Q: The target is shikimate kinase: MTHGLSIENDQKAAKVQFNAQDPHKQTIVLVGIMGAGKSSVGRRLAQELKIPFFDSDDEVEKAASMTIPEIFSKHGEEEFRRVEARVIERLLEEPRMILATGGGAFMNEATREIMQKNAITVWLNADLETLWRRVSKKGGRPLLKKENPKQVLADLLTLRKPIYALADYEVASIDGPHKTTVDAVRSALNV

The starting minibinder is: SKEEKEIDEIADDAYSLGFKFLLYFDSERVIANLFKLYEKEVSKNKNLSPKGKKKLRKELLEMYRFFSSFYDGKYEDEMKELFTKNQ

Predicted structure:
Amino acid sequence: MTHGLSIENDQKAAKVQFNAQDPHKQTIVLVGIMGAGKSSVGRRLAQELKIPFFDSDDEVEKAASMTIPEIFSKHGEEEFRRVEARVIERLLEEPRMILATGGGAFMNEATREIMQKNAITVWLNADLETLWRRVSKKGGRPLLKKENPKQVLADLLTLRKPIYALADYEVASIDGPHKTTVDAVRSALNV
Amino acid sequence: SKEEKEIDEIADDAYSLGFKFLLYFDSERVIANLFKLYEKEVSKNKNLSPKGKKKLRKELLEMYRFFSSFYDGKYEDEMKELFTKNQ
């Protein structure tokens, strides 16, 4: 269970719960670092709950009619974040979906506030060692010229975890069938 | 050399942006599309010899493989062919 702090709101100890009769409590947004399984878990969760699945990165590309690297190259990161926030806001006007988000969406305060206001946020928490073992299993250990990439990833995870912890729920993303993580999300949300 | 400096600058840029994209997006497709843009840059680069381009393509493919290793490898065959077709 994950809970954020706000200087202005000491009442947030109460858990936000999924409620099929409240439009702001019918959508589940998955947040977390890359490789946590947000898309795979999200698709299966949506299938089991019989509601639509969306991926915010895909929806941004549709709205912009270009790939995300092209958006960055032509318009820059700041414009991408504005488009992303608007796309997520628009998606969340509709009731009942599973929305998988890119790892950076929840880091943007404006976008995070939109998600928290309009959905139940669930952090799929994959630890560094689990993610790194996946690299080892896929083969390929490039000797990159300058840096220890595992340490770079560890440092970035340390920076991001306090923000991911602001999600309404935290569920461990573990090695194994996606069903295991989906079941954990369902149990946490009592759905 | 001047060519080696150009190679290192492009590789460093791809490495930095690859990490940024890995953290910003949870999408193997987005990573693959990023590296397709770098291959286009290599192909159009008039400051690199054919040998320099081959060296840089090899480095970019290794970086792609590292960044994509958190996923299922859906684009591995496509990216391998893209980065090695000018052997």

A: All structures and binding effects discussed here come from prediction, and none from measurement.

Q: What do the binder changes D26P and E62H do?

A: They come out behind the start in the prediction. The binder's loop residue D26 forms a salt bridge with target K38 and a hydrogen bond to the backbone of target G35. Proline still touches K38 but makes neither bond, which may explain the setback. Binder H62 only grazes target L143.

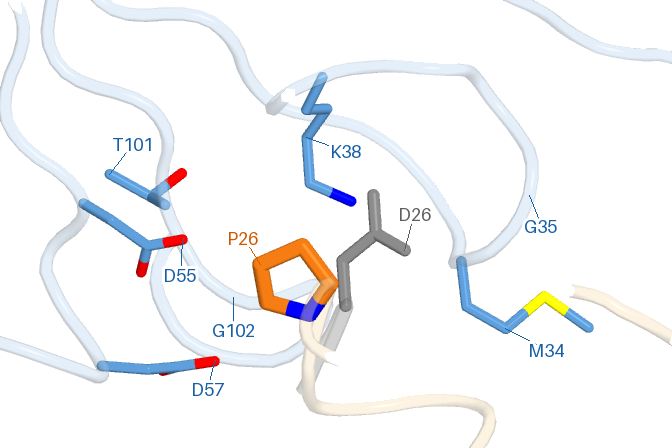
Binder D26P near target G35 and K38, with the old side chain gray, the new one orange and target residues blue. Each close-up shows one of several predicted models, with close polar atoms joined by dashes; some don't hold up in repeat predictions, and the text doesn't count them.

Q: What about L17M and L23G, again on the starting design?

A: This pair comes out ahead and is kept. In the binder's first helix, L23 lies against target I33, M34 and L156. Glycine gives up that packing but keeps the backbone hydrogen bond to target R160, and its flexibility may suit this spot near the helix's end. Binder M17 just brushes target F72, though its share cannot be separated.

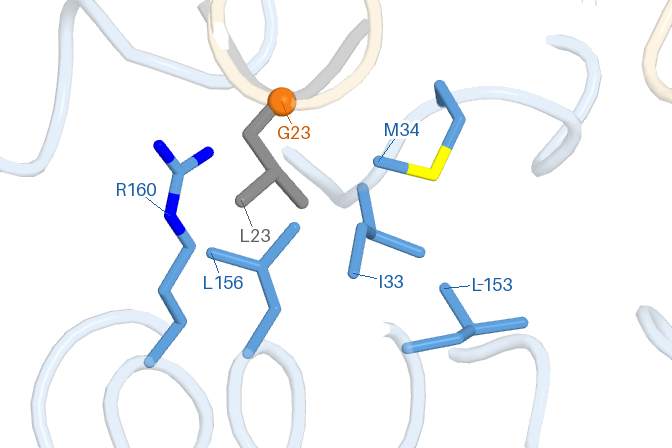
Binder L23G beside target I33, M34, L156 and R160.

Q: And adding F19M and R65Q?

A: The prediction puts them ahead, so both carry forward. Binder F19 touches target P149 and V152; the more pliable methionine keeps V152, while binder F70 picks up P149. In the third helix, Q65 reaches target P142, where arginine had no stable partner. Either change could be improving the fit.

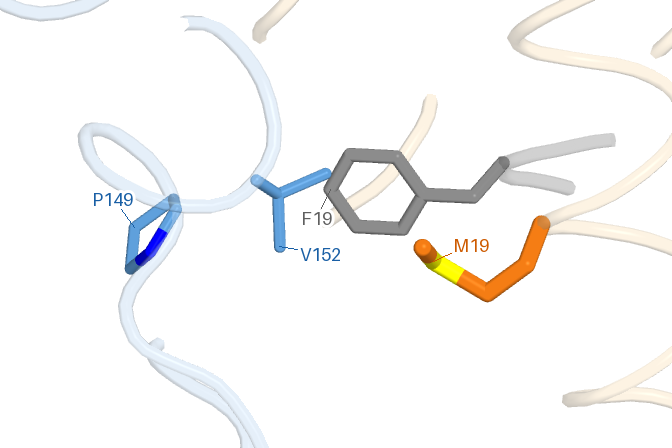
Binder F19M with target P149 and V152.

Q: How does a round with F25W and L37A go?

A: It falls far behind the best design so far. Binder F25 nestles among target D57, I68, F72 and F80, a largely hydrophobic patch. Tryptophan loses D57, and neighboring binder Y24 loses its hydrogen bond to target E77, suggesting that the larger ring disturbs the loop. Alanine also removes binder L37's contact with target P69.

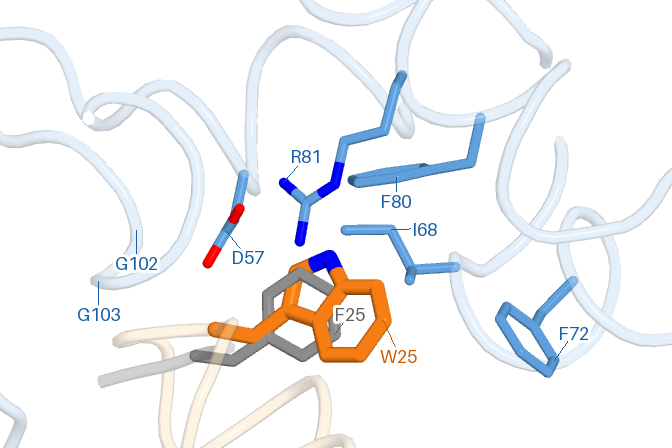
Binder F25W among target D57, I68, F72 and F80.

Q: What happens with E4K and G23A?

A: The design comes out behind. Binder position 4 makes no lasting target contact either way, so suspicion falls on A23. It keeps the backbone bond to target R160 and adds contact with target L156, but that apparently does not repay the loss of glycine. Binder F70 also leaves target P149.

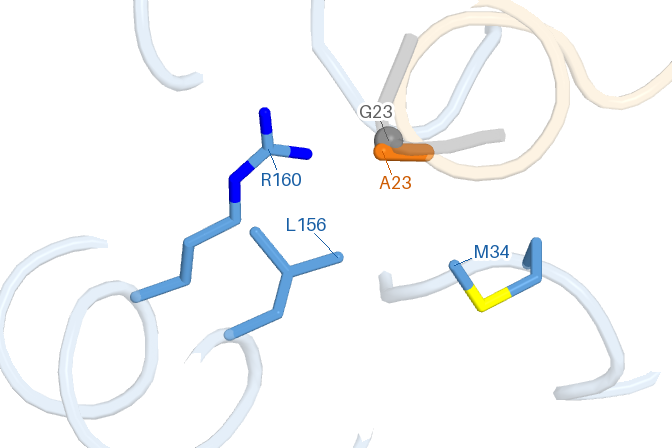
Binder G23A near target M34, L156 and R160.

Q: Suppose F25W is paired with L34I?

A: That lands far behind in the prediction. Binder I34 touches target P69 just as leucine does, but W25 trades the whole hydrophobic patch for contact with target G102. Two large setbacks now share this tryptophan, which suggests that phenylalanine is the better size here.

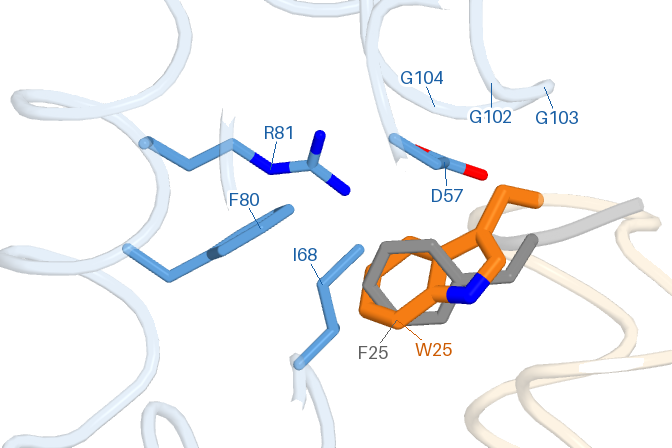
Binder F25W with target I68, F80 and G102.

Q: Where do Y24D and V30I leave the design?

A: Ahead, and both join the best design so far. Binder Y24 rests against target F72, E77 and R81. Aspartate instead forms salt bridges with target R81 and R160, while keeping the backbone bonds to target G103 and G104. The two positive partners plausibly outweigh repulsion from nearby E77. In the second helix, binder I30 extends valine's contact with target I68 to D57 and P69, so it may contribute too.

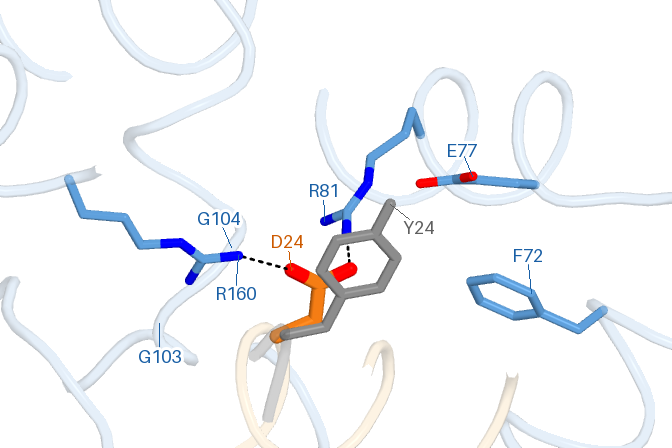
Binder Y24D amid target E77, R81, G103, G104 and R160.

Q: What comes of L22D with F70Y?

A: They come out far behind. Binder position 22 still meets target M34, but now sets a charge against a nonpolar side chain. Binder F70 sits against target M34, V135 and L153; tyrosine loses L153 and adds target G35, L131 and R134. Both changes bring polar groups to a hydrophobic surface, where shedding water is probably costly.

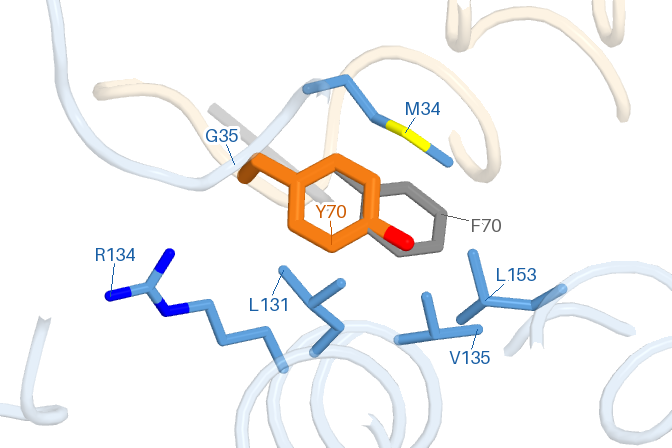
Binder F70Y near target M34, R134, V135 and L153, with the old binder overlaid on the new pose.

Q: How about D26L and N33Y?

A: The prediction places this round far behind. Leucine removes binder D26's salt bridge with target K38 and scarcely reaches target D57. Binder Y33 keeps asparagine's contact with target P69 and adds T67. As with proline at 26, the missing charge pair is the likelier cause.

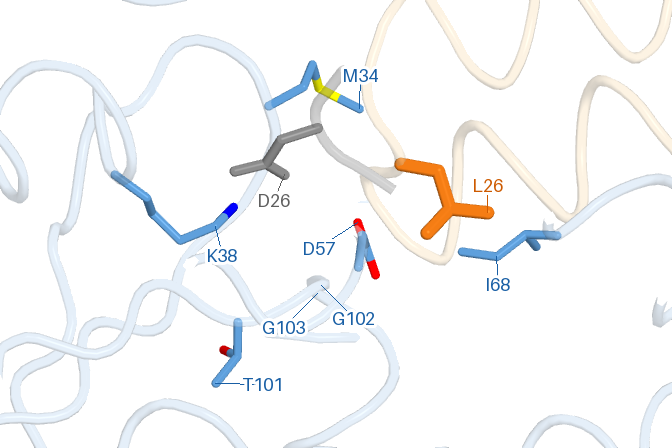
Binder D26L near target K38 and D57.

Q: What is the effect of K20R and D24I?

A: Together they come out behind. Binder R20 preserves lysine's salt bridge with target E77. Binder I24 retains the backbone bonds and touches target F72, but cannot pair with target R81 and R160. Hydrophobic contact seems an incomplete substitute for those bridges.

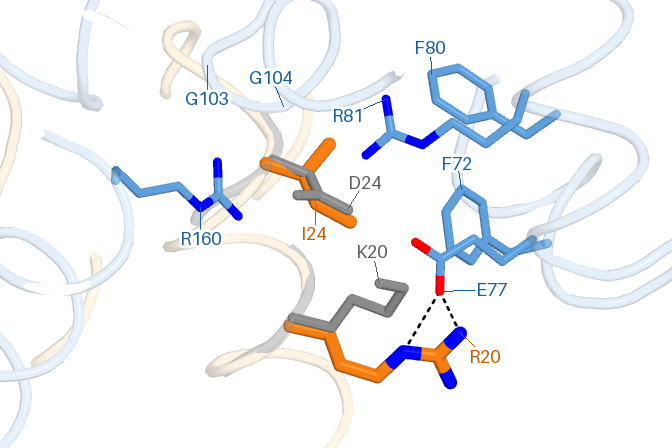
Binder D24I and K20R with target F72, E77, R81 and R160.

Q: And G23Q with N33D?

A: They finish about level, and neither is kept. Binder Q23 touches target L156 and adds a hydrogen bond to target R160 alongside the backbone one. A side chain can therefore fit here, and this bond may supply compensation that alanine and leucine lack. Binder D33 stays on target P69 but sits near the negative target E61, so opposing effects could also be cancelling.

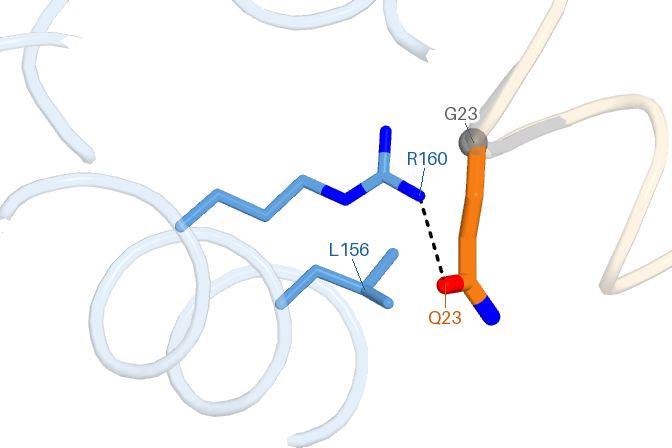
Binder G23Q beside target L156 and R160.

Q: How do L22P and S69K fare?

A: They drop far behind in the prediction. Binder P22 keeps leucine's contact with target M34 and gains a backbone bond to it. Binder K69 lies against target V135 and K138, which serine only skims, and bonds to the backbone of target G140. These gains do not explain the result. Proline may strain the first helix, where binder K20 also loses its packing against target E77.

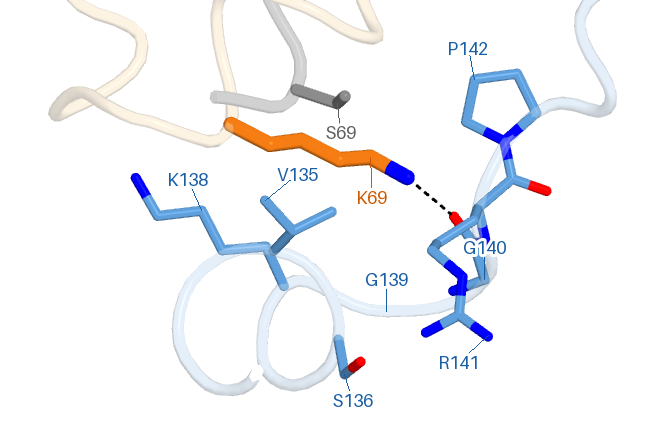
Binder S69K near target V135, K138 and G140.

Q: What do D26E and D72I bring?

A: Roughly a tie, so the best design so far stands. Binder E26 maintains the salt bridge with target K38, consistent with charge mattering more than exact length. Binder position 72 stays at the fringe, grazing target R134 before and K138 after.

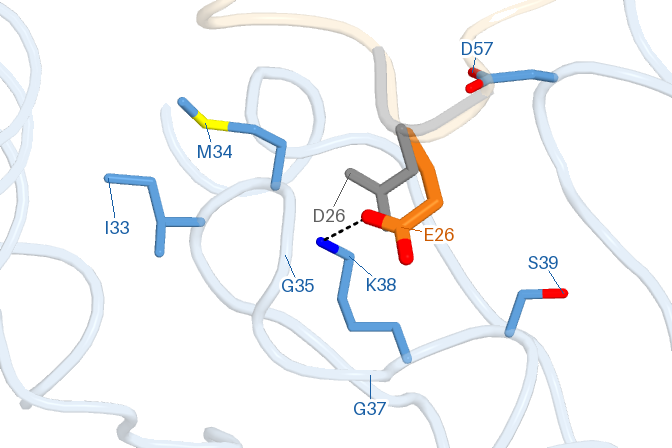
Binder D26E with target G35, K38 and S39.

Q: What if the changes are Y15A and E76Q?

A: The prediction is about even, and they are not carried forward. Alanine removes binder Y15's packing against target L144 and E147, plus its hydrogen bond to E147. Binder position 76 has no stable target partner in either form. The tyrosine thus appears to contribute less than its contacts suggest.

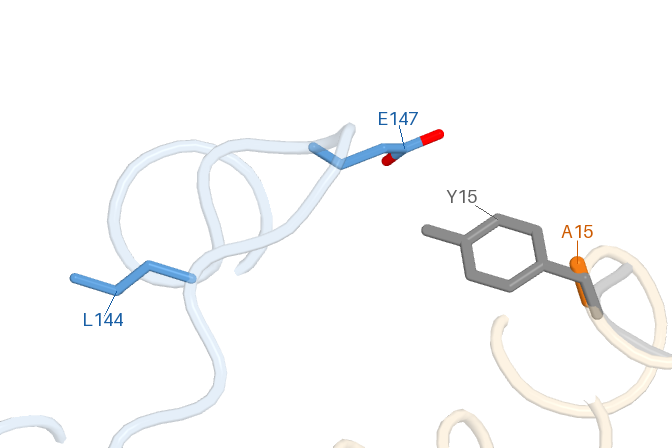
Binder Y15A beside target L144 and E147.

Q: How does F21L with L34E compare?

A: It comes out far behind. Binder F21 spans target I68, P69 and F72, whereas the smaller leucine holds none of them. Binder E34 still touches target P69, but puts a charge against its nonpolar ring, and binder N33 and L37 both lose that proline. Either change could be loosening this hydrophobic cluster.

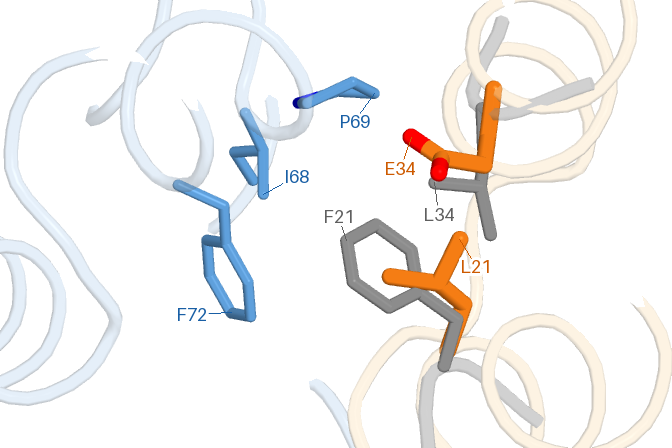
Binder F21L and L34E with target I68, P69 and F72.

Q: And D24T with D26F?

A: This pair ends up far behind in the prediction. Binder T24 keeps the backbone bonds to target G103 and G104, and F26 finds contacts with target K38, D55, A100, T101 and G102. However, the salt bridges to target R81, R160 and K38 all disappear, and the added packing apparently cannot replace them.

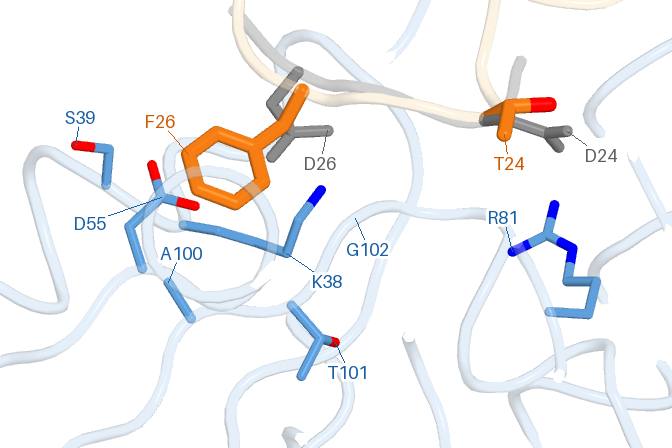
Binder D26F and D24T near target K38, D55, R81 and T101.

Q: Which design is best overall?

A: The one carrying L17M, F19M, L23G, Y24D, V30I and R65Q. It comes out far ahead of the start in the prediction, with a confidently modelled interface.

Its sequence is: SKEEKEIDEIADDAYSMGMKFLGDFDSERIIANLFKLYEKEVSKNKNLSPKGKKKLRKELLEMYQFFSSFYDGKYEDEMKELFTKNQ

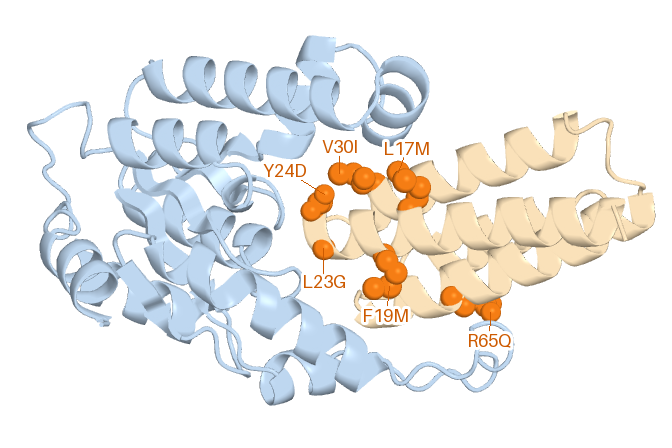
The whole final complex, with the target pale blue, the binder pale orange and side chains that differ from the start as orange spheres.

Q: What does this target want from a binder?

A: The predictions favor acidic and hydrophobic side chains side by side, around the end of the binder's first helix and the following loop. Aspartate at binder 24 pairs with target R81 and R160 while its backbone holds G103 and G104. Aspartate or glutamate at binder 26 pairs with target K38. Phenylalanines at binder 21 and 25 cover the patch around target I68 and F72, with binder I30, L34 and L37 gathered on target P69.

They also favor nonpolar binder residues at 22 and 70 against target M34, and glycine at 23, with glutamine a possible alternative. Binder M19 against target V152 belongs to a favorable pair, while binder Y15 looks dispensable.

The predictions discourage removing the binder's acids at 24 and 26, enlarging F25, shrinking F21, placing proline at 22, or adding polar groups at 22, 34 and 70. Because the changes come in pairs, each single-position preference remains an inference.